The target is a Smr/MutS family protein from an unclassified Acidocella.

Target sequence, possibly a single domain: ALEGAPAGLDKATWAKFRTQKIRAEARLDLHGHTATHAHAEVRRFLEAAHDLHMRCVEIITGQGEVIARELPHWLNAPGLRPLILAISHPHARNRGAVRVLLRRIRA

Starting nanobody, numbered sequentially: QVQLQESGGGLVQPGGSLRLSCAASGRTVSDYLNSWFRQAPGKEREFVAVALWDGSTAFYADSVQGRFTVSRDDAKNTVYLQMNSLKPEDTAVYYCAIAERRSGRPPIMYWGQGTQVTVSS

Backbone model:
Amino acid sequence: ALEGAPAGLDKATWAKFRTQKIRAEARLDLHGHTATHAHAEVRRFLEAAHDLHMRCVEIITGQGEVIARELPHWLNAPGLRPLILAISHPHARNRGAVRVLLRRIRA
Amino acid sequence: QVQLQESGGGLVQPGGSLRLSCAASGRTVSDYLNSWFRQAPGKEREFVAVALWDGSTAFYADSVQGRFTVSRDDAKNTVYLQMNSLKPEDTAVYYCAIAERRSGRPPIMYWGQGTQVTVSS
């Protein structure tokens, strides 16, 4: 699972990420999407964000929705997991937003 | 080798519109992600918009969603950014960029020289 402090990520970076000190460079808002469309959008969004060398992005799902429950499973799938260094929920009271720290592209 | 040349920048009043163009040579724009970034004085370069390979799917920065539209014309090998309802905060140098995926290697970004957009009364 992607939750919790990931192996290989230094504590200072993890702390900055969890406290929103690493700026999200793009946001994907999934309100109003079916689960099928949301899944496809998440995949395409993260692939594009990674290809564009983005470090951190945010995905808005809403609370108590099927999409919010499924998102962690989608992120953990083989096609996306390799792109992701960590995830976090930026607000304890609002579980409908997920921050994604992407793996850096190295030369 | 790829070369990207932006054009269409200028001075415009708040609420106005402007269309930026990015002409590509050396590469076919439909083979790549086509994107726009911008940089205001004293700030980091930030993402604005990206058009995906299929030409119909795009993602936008929150601050421009609903106001900007990215598109491309494959026959002219040109990417466009239509900017409507412009605000002073949109003032920046706008850069087009393409990303090339490479099997087994990190993607490469290619950048244009930039075009200035100034939104002021």

All structures and outcomes here come from computation, and none from an assay.

## Trial 1: A99L

Imagine the starting design with only A99L changed. How would its affinity compare?

Prediction: Lower.

In CDR3, alanine touches target D51, and leucine also reaches target L52. But binder L33 and R101 stop packing against D51, and binder S35 leaves L52. The larger side chain may crowd its neighbours. The starting design remains the current lead.

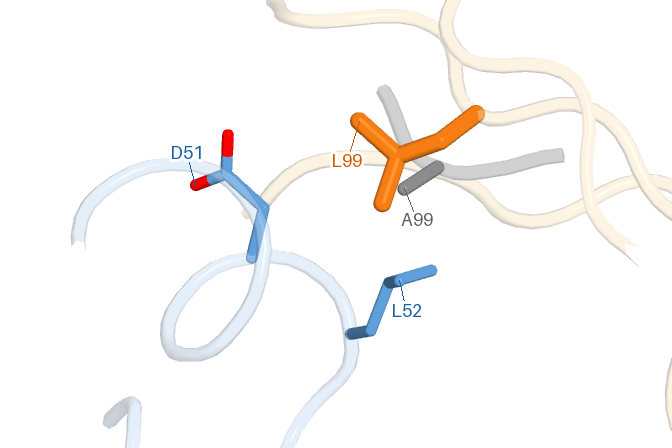
A99L beside target D51 and L52, with the old side chain gray, the new one orange and target residues blue. Each close-up shows one of several predicted models, with close polar atoms joined by dashes; a bond that most other predictions lack is treated as absent in the text.

## Trial 2: D54E/F59R

What is the expected effect of D54E/F59R?

Prediction: Much weaker binding.

In the current lead's CDR2, D54 forms a salt bridge with target R44, while F59 rests against target L28, R44 and F45. The variant has no reliable placement. Arginine probably suits that partly hydrophobic, partly positive patch poorly, though either edit could be responsible.

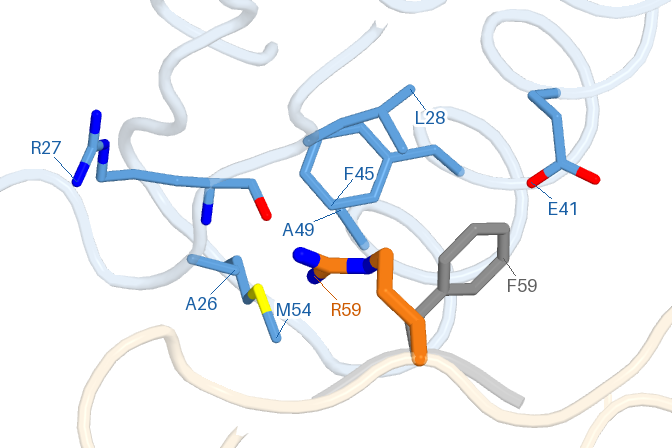
F59R, overlaid on the earlier pose, near target L28, E41 and F45.

## Trial 3: R101K

How is R101K likely to fare against the current lead?

Prediction: Binding is likely impaired.

Lysine keeps this CDR3 position's salt bridge to target D51 but loses arginine's packing there. Binder P107 also loses its backbone hydrogen bond to target H53. Charge alone seems insufficient in this setting.

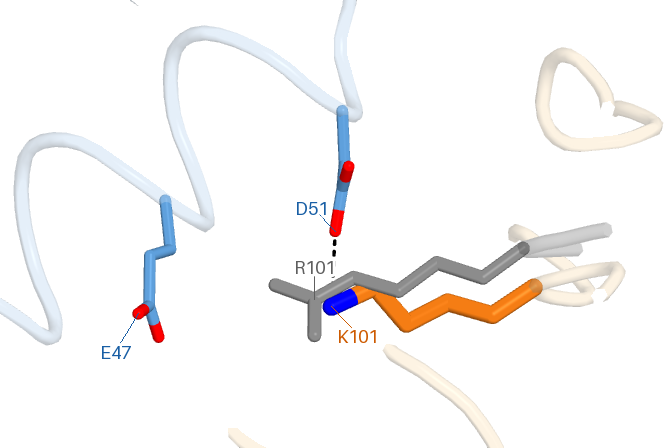
R101K with target E47 and D51.

## Trial 4: F59L

Suppose only F59L changes. What happens to affinity?

Prediction: It falls sharply.

No trustworthy pose emerges. Leucine is still hydrophobic, so the inference is that target L28, R44 and F45 favor the size and flat face of the phenyl ring.

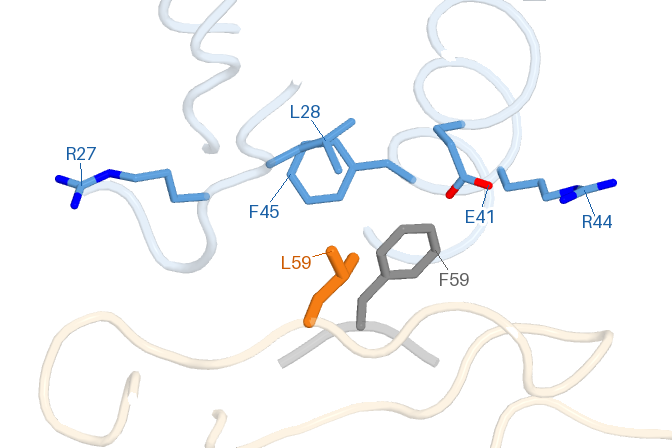
F59L near target L28, R44 and F45.

## Trial 5: L33W/P107L/M109L

What should L33W/P107L/M109L do to binding?

Prediction: Diminish it.

In CDR1, tryptophan keeps leucine's contacts with target A48 and D51, reaches E47 and hydrogen-bonds to D51. In CDR3, L107 lacks proline's backbone bond to target H53, and L109 only grazes target L52 and H53, where methionine packed. Binder F47, F59 and D62 each lose a contact too, perhaps outweighing the gains.

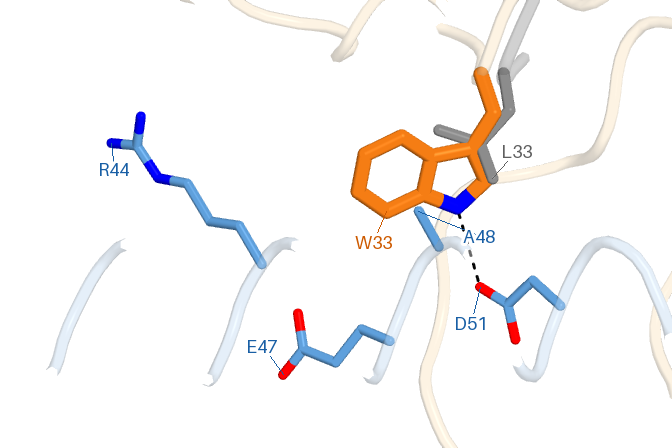
L33W beside target E47, A48 and D51.

## Trial 6: P107T

What is the likely outcome of P107T?

Prediction: Improved binding.

Threonine gives up proline's contact with target I105 but stays against D51 and keeps the backbone bond to H53. It adds hydrogen bonds to target H53 and the D51 backbone, suggesting that a hydroxyl suits this polar end of the target helix. Although binder F37 leaves target L52, this variant becomes the current lead.

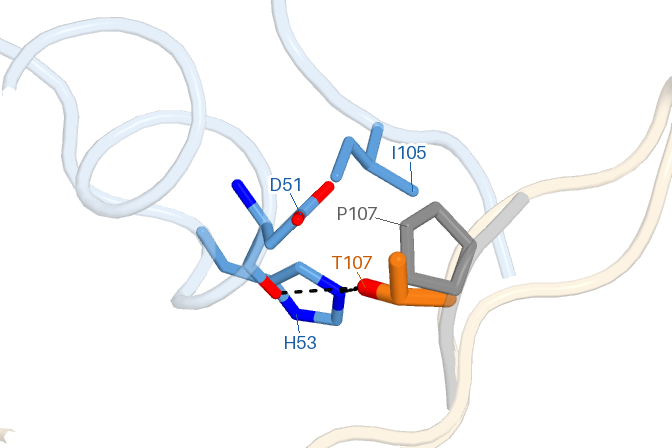
P107T with target D51, H53 and I105.

## Trial 7: S35R/D54K/T57N

Picture the current lead with S35R/D54K/T57N. How does affinity compare?

Prediction: Far lower.

Beforehand, binder S35 touches target L52, while T57 hydrogen-bonds to target R44 and D54 now only skims it. Afterwards the pose is uncertain. A bulky charge against leucine and a lysine near arginine are both plausible liabilities.

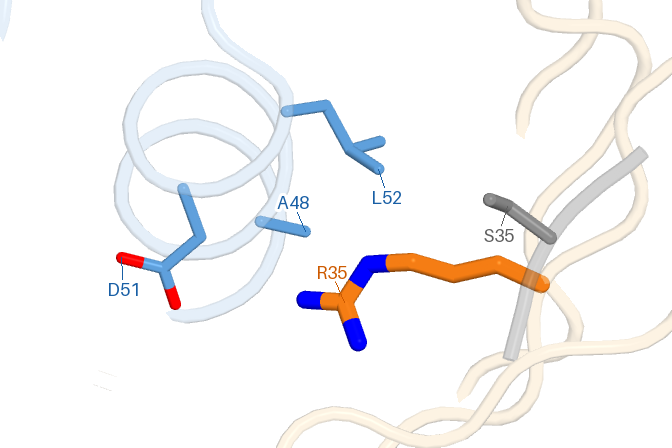
S35R near target A48, D51 and L52.

## Trial 8: T57N

What effect is expected from T57N alone?

Prediction: Essentially none.

Asparagine loses this CDR2 position's hydrogen bond to target R44, and binder P106 slips off target R106. Neither contact appears essential, which points toward the other two edits in trial 7. The current lead keeps T57.

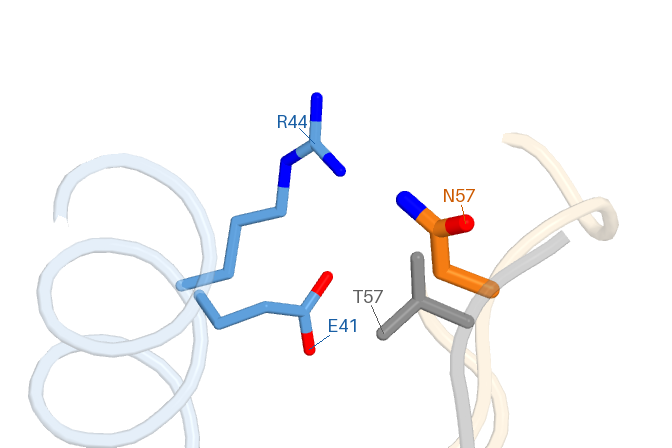
T57N with target E41 and R44.

## Trial 9: F59W/R101Y

Where is F59W/R101Y likely to land relative to the current lead?

Prediction: Binding is likely much impaired.

The complex cannot be placed with confidence. Tyrosine cannot reproduce R101's salt bridge to target D51, and tryptophan may be too large for F59's spot against target L28, R44 and F45. The two effects cannot be separated.

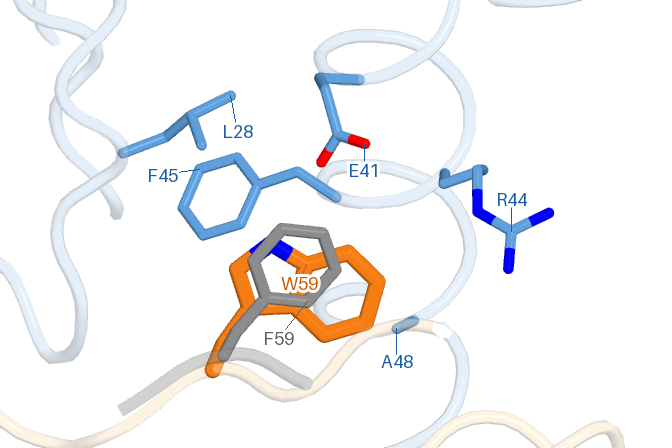
F59W near target L28, R44 and F45.

## Trial 10: A99H/P106H

If A99H/P106H is the only difference, how does affinity change?

Prediction: It drops.

H99 presses against target L52, which alanine only brushed. Further along CDR3, H106 trades proline's contacts with target I105 and R106 for A107. Binder F37 regains target L52, but S35 loses it, and R101 and T107 each lose a contact with target D51. The pattern recalls the apparent crowding by A99L.

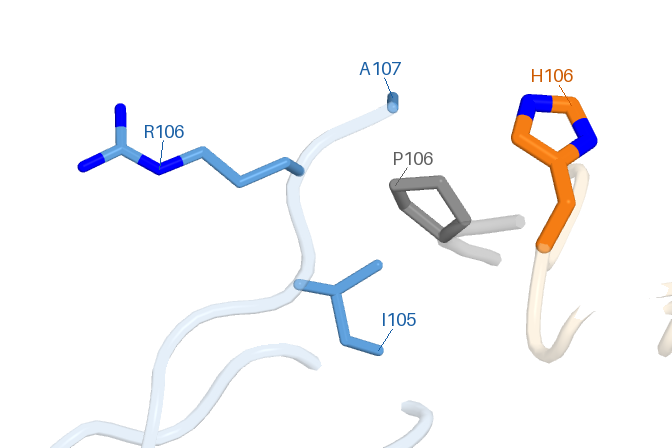
P106H beside target I105, R106 and A107.

## Trial 11: S35I

What is S35I expected to do?

Prediction: Greatly diminish binding.

Isoleucine touches target L52 just as serine does, and looks like a natural partner for it. Yet binder P106 loses target R106, and T107 loses its packing against D51 and backbone bond to H53. The added bulk may dislodge CDR3.

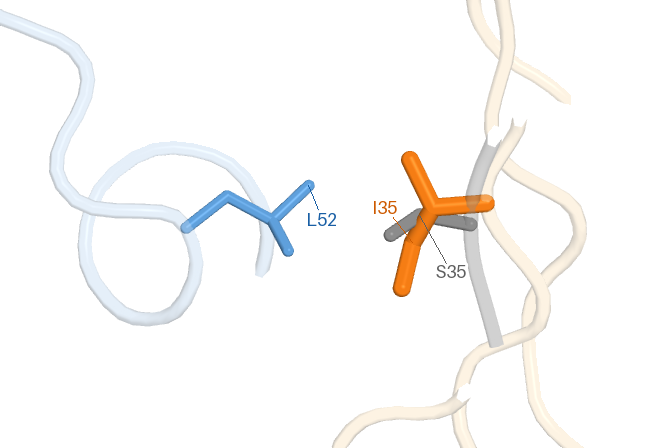
S35I with target L52.

## Trial 12: L33A/A99V/R101L

What is the likely result of L33A/A99V/R101L?

Prediction: Severely impaired binding.

No dependable pose is found. All three positions lie near target D51: alanine shortens the side chain that covered A48 and D51, valine enlarges position 99, and leucine removes the salt-bridging charge. Any of them could contribute.

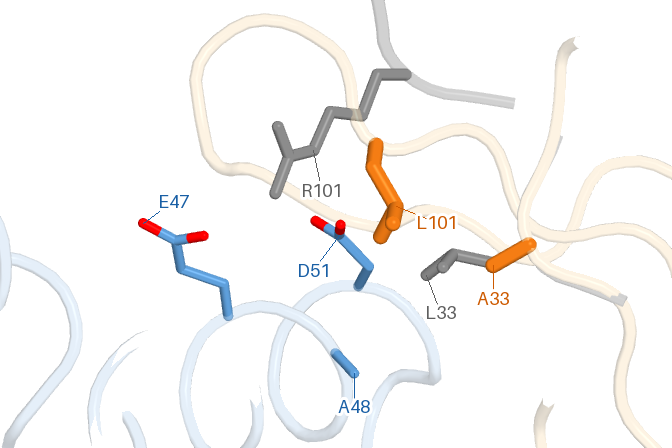
R101L and L33A, overlaid on the earlier pose, near target E47, A48 and D51.

## Trial 13: F59L

Imagine F59L again, now alongside T107. How would affinity compare with the current lead's?

Prediction: Lower.

This time there is a pose to inspect. Leucine reaches target F45 but misses L28 and R44, supporting the idea that the ring spans a patch leucine cannot. A salt bridge from binder E44 to target R23 does not make up the difference.

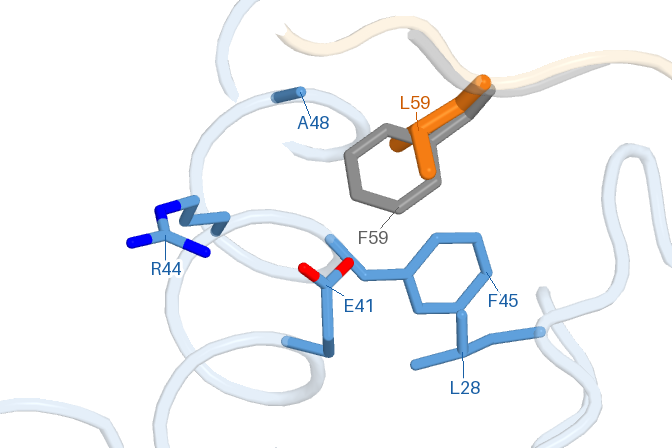
F59L among target L28, R44 and F45.

## Trial 14: S35V/A99Y/M109L

What effect should we expect from S35V/A99Y/M109L?

Prediction: Much weaker binding.

In the current lead, S35 and M109 contact target L52, with A99 just within reach. The variant settles into no convincing pose. Overfilling at 35 and 99 would fit the earlier trials, but no edit is isolated here.

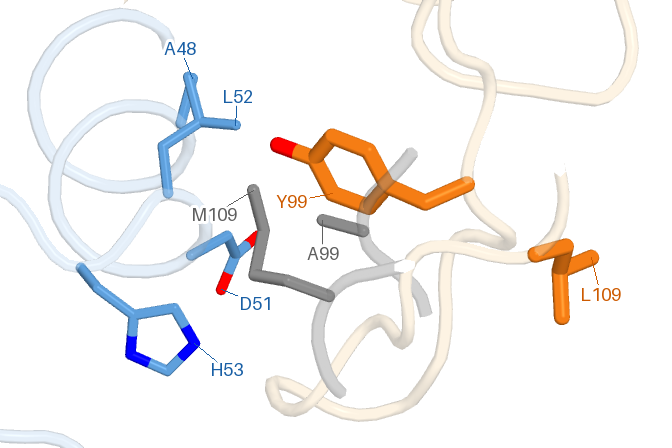
A99Y and M109L near target D51, L52 and H53.

## Trial 15: D54Q/F59E

How is D54Q/F59E likely to compare?

Prediction: Binding is likely impaired.

The nanobody docks differently. Q54 leaves the edge of target R44 to hydrogen-bond with the K21 backbone. E59 abandons phenylalanine's patch for salt bridges with target R55 and R104. These pairings belong to another pose and apparently do not repay the lost packing.

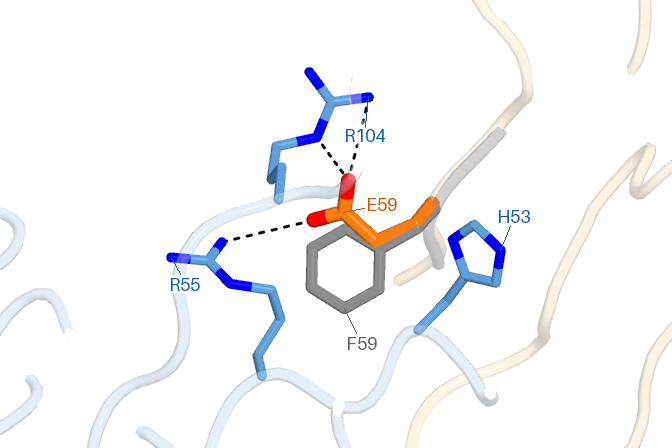
F59E near target R55 and R104, with the old binder overlaid on the new pose.

## Trial 16: T57S/R101K

Suppose the current lead takes on T57S/R101K. What happens to affinity?

Prediction: It rises.

Serine switches position 57's hydrogen bond from target R44 to E41, and lysine keeps the D51 salt bridge without arginine's packing. Binder Y60 gains a backbone-to-backbone bond with the target strand at R27, and P106 reaches target A107. R101K alone was unfavorable in trial 3, so serine or the T107 background may explain the difference. Both edits join the current lead.

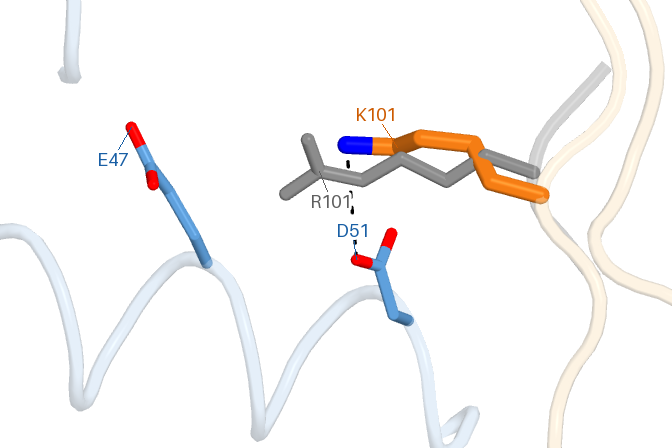
R101K beside target E47 and D51.

## Trial 17: L52T/W53P/T107P

What is the expected effect of L52T/W53P/T107P?

Prediction: Enhanced binding.

In the binder's CDR2, T52 only grazes target R44, where leucine packed, and P53 drops tryptophan's faint touch on target D51. Restored P107 lacks the backbone bond to target H53 but lies against D51 and I105. Binder S57 adds a hydrogen bond to target R44, and K101 now packs against D51. A reshaped CDR2 may seat better, but no single edit can take credit. All three are kept.

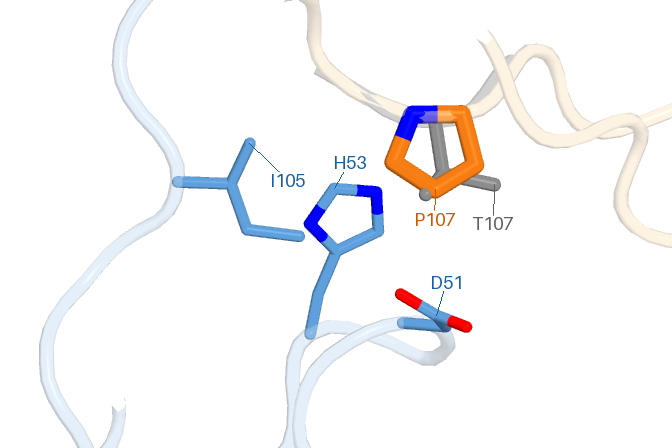
T107P with target D51, H53 and I105.

## The best design

Trial 17 gives the best design, with far stronger predicted binding than the start and a confidently modelled interface. Its net edits are L52T/W53P/T57S/R101K.

Final sequence: QVQLQESGGGLVQPGGSLRLSCAASGRTVSDYLNSWFRQAPGKEREFVAVATPDGSSAFYADSVQGRFTVSRDDAKNTVYLQMNSLKPEDTAVYYCAIAEKRSGRPPIMYWGQGTQVTVSS

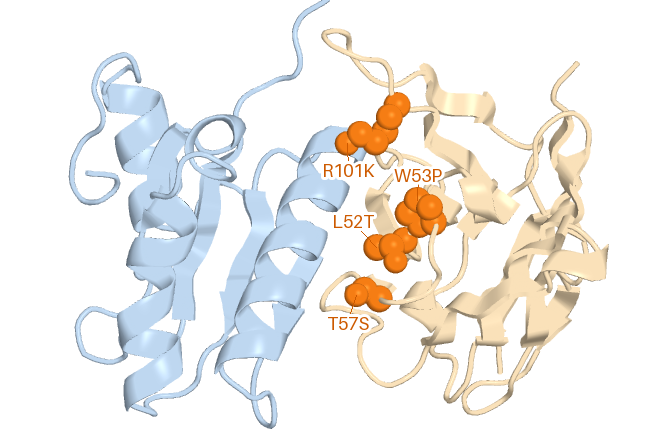
The final complex, with the target pale blue, the binder pale orange and side chains that differ from the start as orange spheres.

## What this target wants

The predictions favor phenylalanine at binder position 59, spanning target L28, R44 and F45. Every variant replacing it fares worse, including leucine on its own.

Target L52 sits among binder L33, S35, F47, V50 and M109. Here the predictions favor keeping S35 and nearby A99 small, since extra bulk appears to displace neighbouring contacts.

Target D51 is best met by a positive charge at binder 101, with arginine or lysine depending on context. Proline or threonine can likewise serve at 107, beside P106 on the target's terminal loop.

Small polar side chains at binder 56 and 57 supply hydrogen bonds to target R44 and, from 57, to E41. The framework helps too: binder Y60, D62 and Q65 engage target R27, and E46 pairs with target R23.

The predictions argue against replacing F59, enlarging 35 or 99, or removing the charge at 101, though that removal is tested only in combination.